A binder for this site on a bacterial Rrf2 family transcriptional regulator has to grip a surface that is mostly polar. The target's Ile29, Val44, Leu47 and Tyr66 offer some hydrophobic area, but they lie among asparagines, charged side chains and the loop from Arg60 to Lys62, where any water displaced must be replaced by a suitable partner. All structures and binding outcomes here are computed predictions, not measurements.

Target sequence: MKLSLKVEYALRVLAQLGRYHGGPQLAHIEDLAEAEDVPSNYLVQILNELRNGGVITSRRGKQGGYALTNEPEAVSLFDVMRVIDPGLFANEPSRAGQSGSLVAEALNKIGASFEERAKEISIRDLMPRDAGPMYYI

Starting minibinder, 65 residues: SPEDDLIQKLAARVKGYIEQGLIDSEEEAFDVFTDLFHQAAEKYGIEFNLTDDELEEIALELRRQ

Each round makes swaps in the baseline, the best binder so far.

Round 1 tries Arg13Tyr/Phe30Asp, and predicted binding is preserved. Tyr13 in helix 1 gives up a salt bridge to target Glu30, and Asp30 in helix 2 loses the packing against target Arg60. New hydrogen bonds from binder Tyr17 and Thr34 may compensate. The baseline stays.

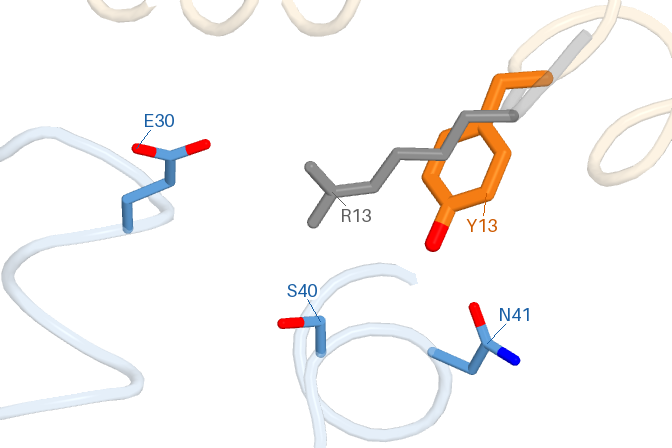
Arg13Tyr near target Glu30 and Asn41, with the old side chain gray, the new one orange and target residues blue. Dashes in these pictures mark polar contacts in a single prediction; only those that persist from model to model count as bonds in the text.

In round 2, the outcome of Arg13Lys/Gln20Asp/Ile23Trp is a predicted loss of binding. In the baseline, Arg13 pairs with target Glu30, Gln20 grazes Asn41, and loop residue Ile23 rests on Val44. Tryptophan may be too bulky there, but the variant cannot be placed reliably.

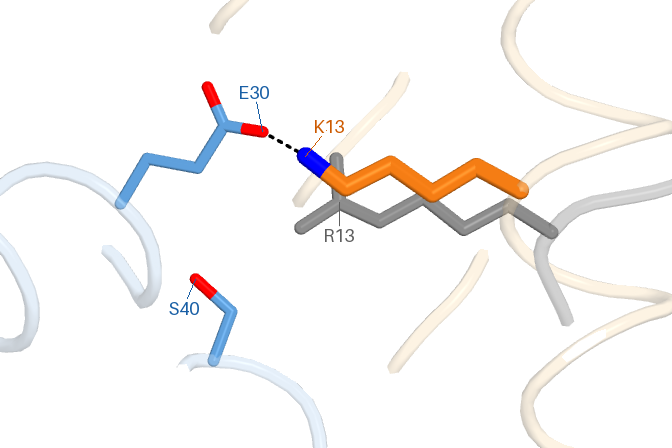
Arg13Lys beside target Glu30 and Ser40.

For round 3's Tyr17Asn/Glu27Gln variant, binding is expected to deteriorate. Tyr17 in helix 1 covers target Asn41 and Val44, whereas Glu27 only brushes Arg60. Losing the ring is a plausible cause, though no dependable structure confirms it.

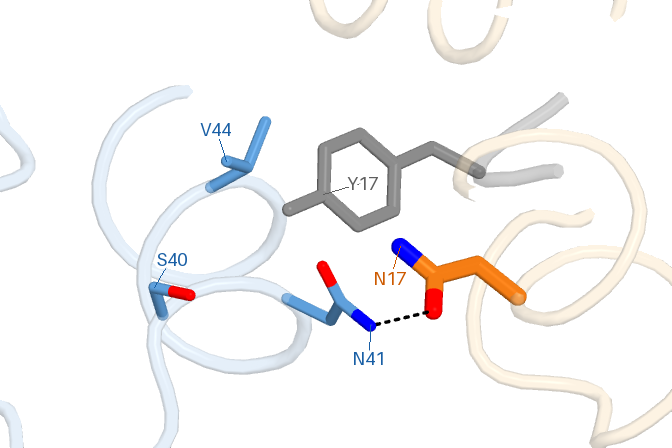
Tyr17Asn with target Ser40, Asn41 and Val44.

Round 4 brings Tyr17Arg/Asp31Asn, and modelled binding is diminished. The ring goes again, along with the charge that lets binder Asp31 pair with target Arg51 and Arg60. Either loss could matter, and the new arrangement is uncertain.

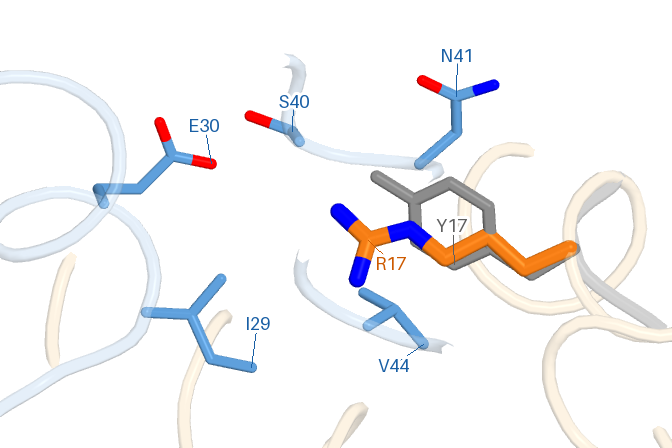
Tyr17Arg, laid onto the baseline pose, near target Asn41 and Val44.

The outcome of Thr34Ser/Phe48Val in round 5 is a large predicted gain. Thr34 has no lasting contact, but Ser34 lies against target Arg60 and hydrogen-bonds to the Gly61 backbone, while binder Glu27 adds a backbone hydrogen bond to Arg60. Dropping a methyl group may let helix 2 approach this loop. Binder loop position 48 has no steady contact before or after, though it could act indirectly. Both swaps enter the baseline.

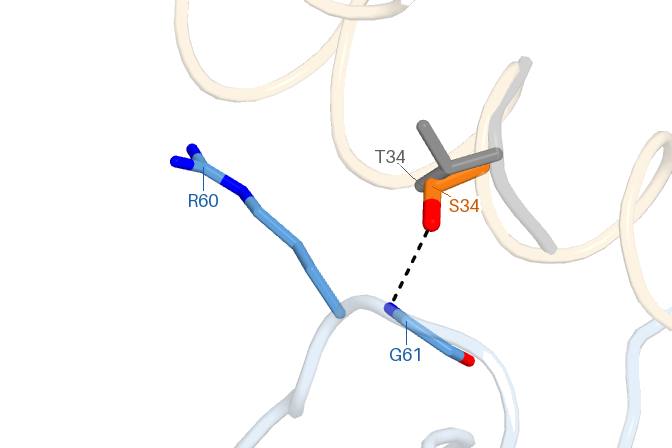
Thr34Ser beside target Arg60 and Gly61.

With Asp24Tyr/Asp35Phe/His38Trp in round 6, binding is expected to deteriorate sharply. In the baseline, Asp35 of helix 2 hydrogen-bonds to target His28 and the Ile29 backbone, which phenylalanine cannot do. Larger rings also replace His38, against target Gly61 and Lys62, and Asp24, near target Asn48. No trustworthy pose emerges.

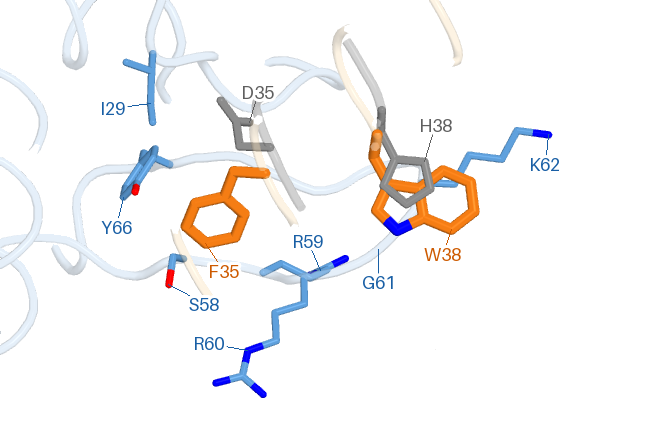
Asp35Phe and His38Trp among target Ile29, Gly61, Lys62 and Tyr66.

Round 7 tests Arg13Gln/Asp35Gly, and predicted binding is greatly diminished. The swaps remove the charge facing target Glu30 and the carboxylate facing His28, and glycine may also loosen helix 2. The complex is too uncertain to distinguish these effects.

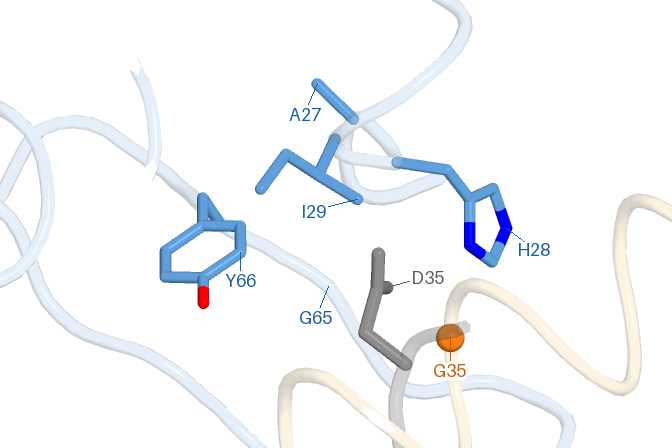
Asp35Gly with target His28, Ile29 and Tyr66.

In round 8, the outcome of Asp35Ser/Leu36Phe is a large computed loss. Ser35 keeps both hydrogen bonds but stops packing against target His28 and Tyr66. Phe36 retains leucine's contacts with target Ile29 and Glu30 and adds Val44, while binder Glu27 loses its bond to Arg60. Hydrogen bonding alone may not replace aspartate's shape and charge, or the new ring may fit poorly.

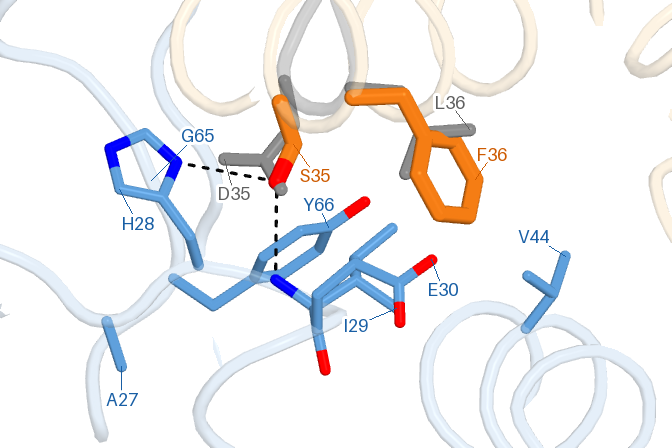
Asp35Ser and Leu36Phe near target His28, Ile29, Glu30 and Val44.

For Arg13Ala/His38Gln in round 9, modelled binding deteriorates severely. Alanine cannot pair with target Glu30, and glutamine lacks the flat ring that lies on Gly61 and Lys62. Without a reliable pose, neither can be singled out.

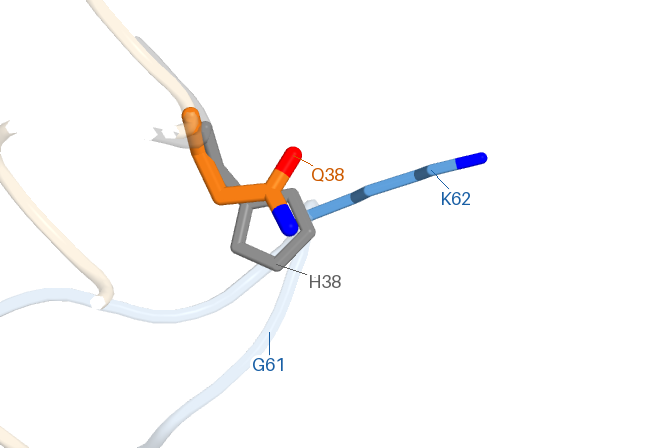
His38Gln beside target Gly61 and Lys62.

Round 10 introduces Asp24Thr/Gln39Arg, and predicted binding is enhanced. Arg39 in helix 2 stays against target His28 and turns a hydrogen bond with target Asp31 into a salt bridge. That pairing may outweigh the loss of binder Glu28's bridge to Arg51. Thr24 holds no steady contact, and both swaps are carried forward.

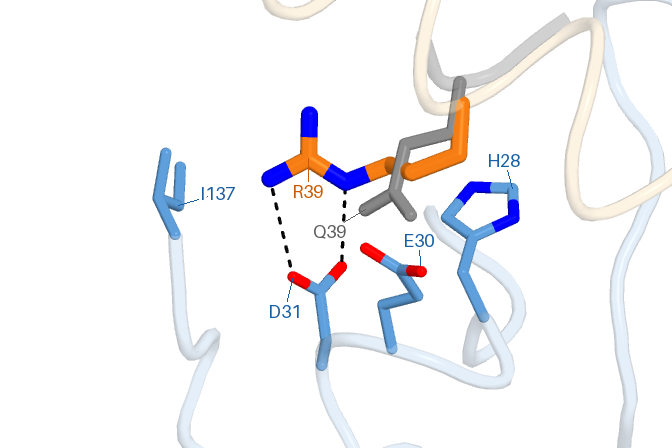
Gln39Arg with target His28, Glu30 and Asp31.

The outcome of Ile23Met/Ser34Tyr in round 11 is a large predicted loss. Met23 only skims target Val44, where isoleucine packs. Tyr34 keeps the bond to target Gly61, but binder Glu27 and Asp31 lose their links to Arg51 and Ser58, respectively, perhaps because the bigger side chain displaces helix 2.

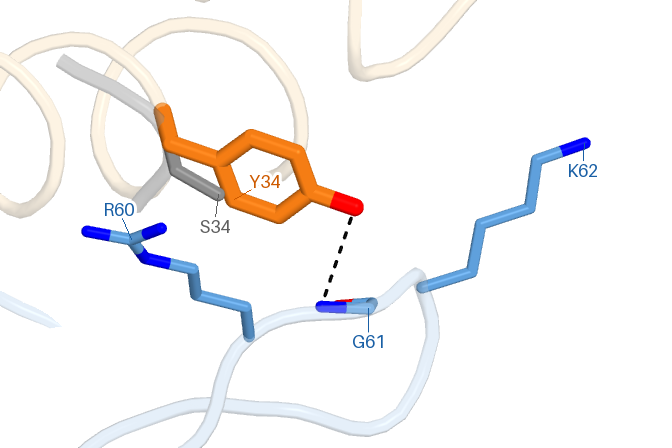
Ser34Tyr alongside target Arg60, Gly61 and Lys62.

For round 12's Glu27Tyr/Asp35Ile, binding is expected to fall steeply. Tyr27 forfeits a salt bridge with target Arg51. Ile35 still packs against target Ile29 and Tyr66 but makes no hydrogen bonds, probably leaving polar groups without a partner.

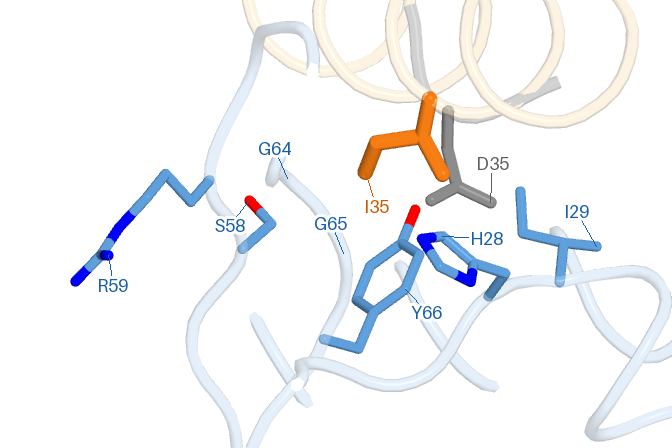
Asp35Ile among target His28, Ile29, Gly65 and Tyr66.

Round 13 makes Leu22Ala/Glu28Lys/Leu36Gln, and computed binding is much diminished. The swaps remove one leucine from target Asn41 and Gln45 and another from Ile29 and Glu30, while lysine brings positive charge near Arg51. Lost packing and repulsion are both plausible, but the variant's placement is unresolved.

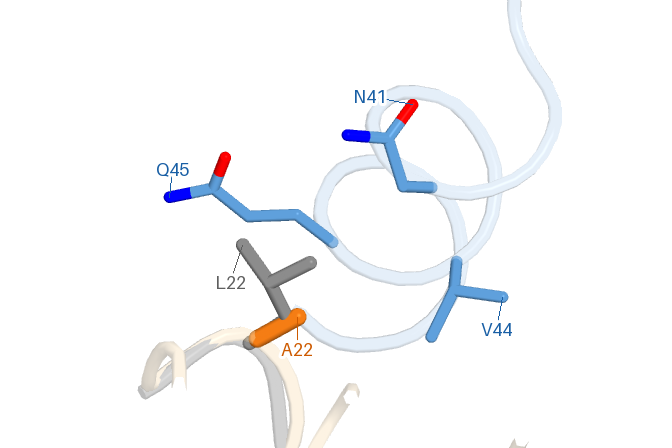
Leu22Ala, superimposed on the baseline pose, near target Asn41, Val44 and Gln45.

In round 14, the outcome of Thr24Asp/Glu28Phe is a predicted gain. Glu28 touches target Asn48 and Asn52, whereas Phe28 nestles among Leu47, Asn48, Arg51, Ser58 and Tyr66. The carbon portions of polar residues can make a good wall for a ring. The restored Asp24, which earlier only grazes target Asn48, now hydrogen-bonds to it and to Asn52, so the swaps may cooperate. Both join the baseline.

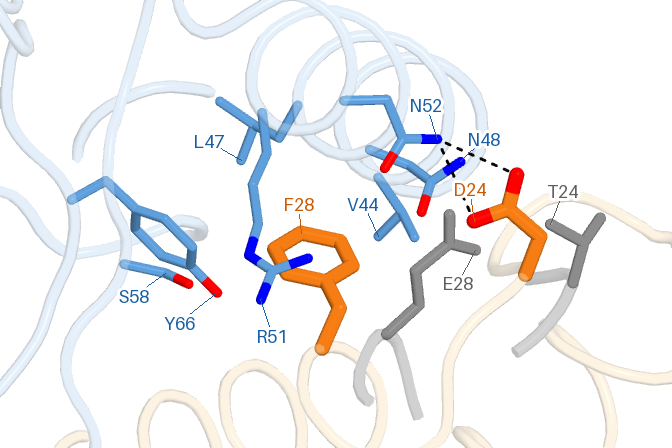
Glu28Phe and Thr24Asp with target Leu47, Asn48, Arg51, Asn52 and Tyr66.

With Asp24Tyr/Leu36Val/His38Glu in round 15, modelled binding deteriorates markedly. The binder gives up the carboxylate that holds target Asn48 and Asn52, some bulk against Ile29, and the ring on Gly61 and Lys62. No credible pose shows which matters most.

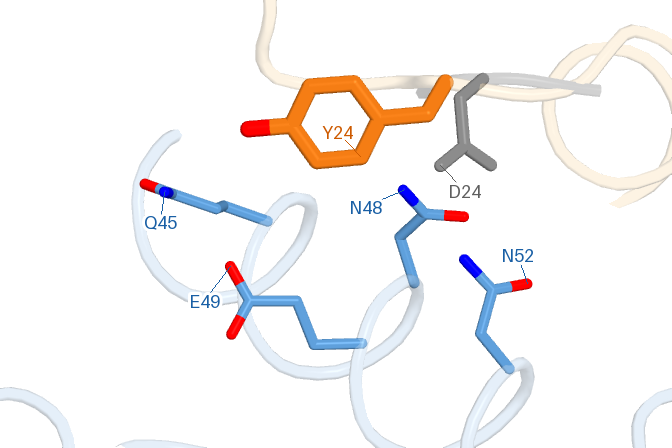
Asp24Tyr near target Gln45, Asn48 and Asn52.

Round 16 tries Leu22Arg/Asp24Leu, and predicted binding is strongly diminished. Arg22 keeps the binder loop's packing against target Asn41 and Gln45 and adds a hydrogen bond to Gln45. Leu24, however, loses the bonds to target Asn48 and Asn52, which seems the likelier cause.

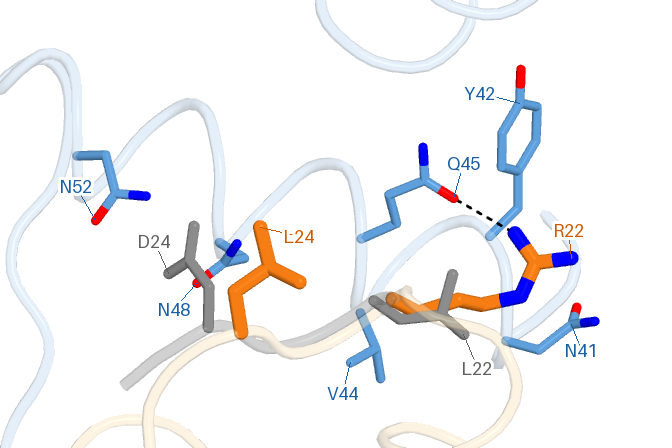
Leu22Arg and Asp24Leu beside target Asn41, Gln45, Asn48 and Asn52.

The outcome of Ser34Gln/His38Tyr in round 17 is a computed loss of binding. Both new residues keep the existing contacts with the target's Arg60 to Lys62 loop, so the local picture explains little. Farther off, binder Asp24 loses its backbone bond to Asn48 and binder Phe28 leaves Ser58, suggesting a shift in seating.

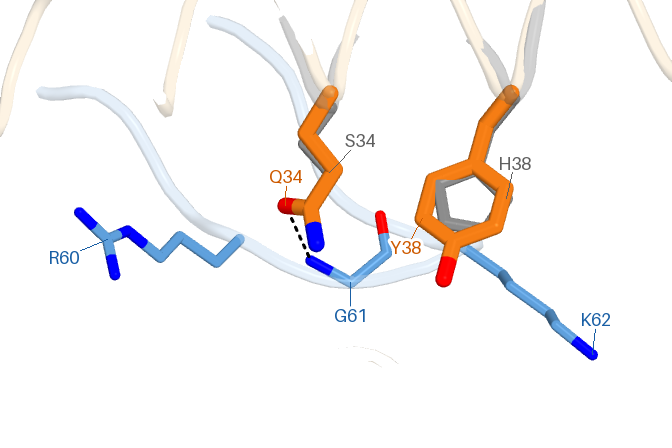
Ser34Gln and His38Tyr with target Arg60, Gly61 and Lys62.

For Phe30Asp/Arg39Thr/Arg63Ile in round 18, binding is expected to improve. The direct contacts do not explain this: Asp30 hardly reaches target Arg60, Thr39 surrenders the salt bridge to target Asp31, and position 63 in helix 3 has no steady partner. Binder Asp31 does gain contacts with target Arg59 and the Arg60 backbone, and a more negative binder may suit this basic stretch. All three swaps are kept.

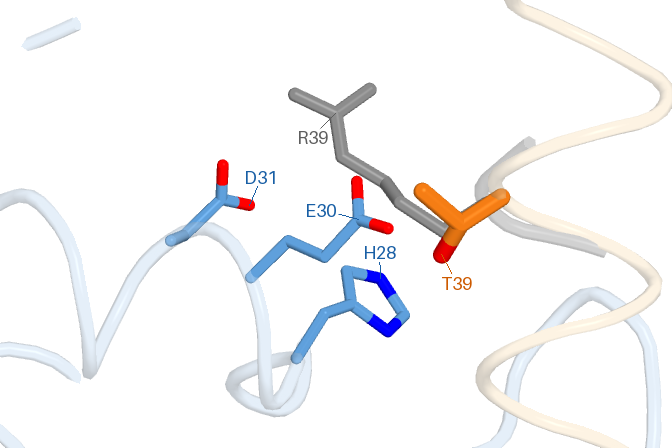
Arg39Thr near target His28, Glu30 and Asp31.

Round 19 tests His38Tyr/Asp52Glu, and predicted binding is essentially preserved. Tyr38 covers target Gly61 and Lys62 as histidine does. Glu52 in helix 3 keeps a backbone bond to target Arg60 and adds a salt bridge to it, plus contacts with Gly61 and Lys62. Such additions may only repay the cost of ordering a longer side chain. The baseline is unchanged.

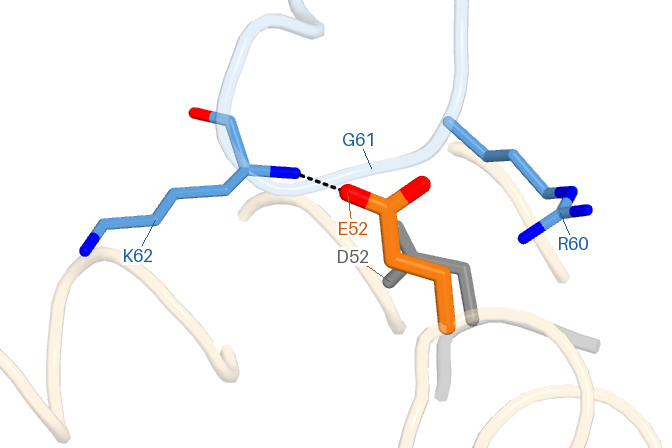
Asp52Glu beside target Arg60, Gly61 and Lys62.

The best design is therefore that of round 18, predicted to bind far better than the start. It carries Glu28Phe/Phe30Asp/Thr34Ser/Gln39Thr/Phe48Val/Arg63Ile.

Final sequence: SPEDDLIQKLAARVKGYIEQGLIDSEEFADDVFSDLFHTAAEKYGIEVNLTDDELEEIALELIRQ

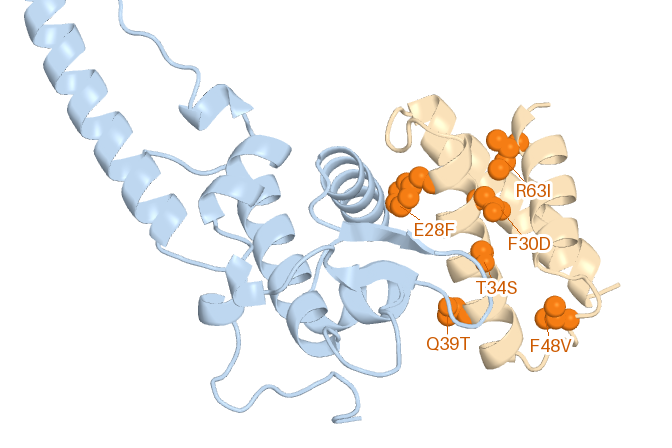
The final complex, with the target pale blue, the binder pale orange and side chains that differ from the start as orange spheres.

Because swaps come in groups, the lessons for single positions are inferences. The predictions favor an interface built on binder helix 2: an aromatic ring at 28 against target Leu47 and Tyr66, aspartate at 35 for His28 and the Ile29 backbone, and a small serine at 34 with a modest ring at 38 along the Gly61 loop. Binder Asp24 satisfies the target's Asn48 and Asn52, while Tyr17, Leu22, Ile23 and Val32 of the binder supply hydrophobic packing. Acidic residues at binder positions 27, 31, 52, 53 and 56 complement the region around target Arg51 and Arg60. The predictions disfavor variants that replace Asp35, enlarge position 34, put large hydrophobic groups at 24, or strip the packing side chains from 17, 22 and 23.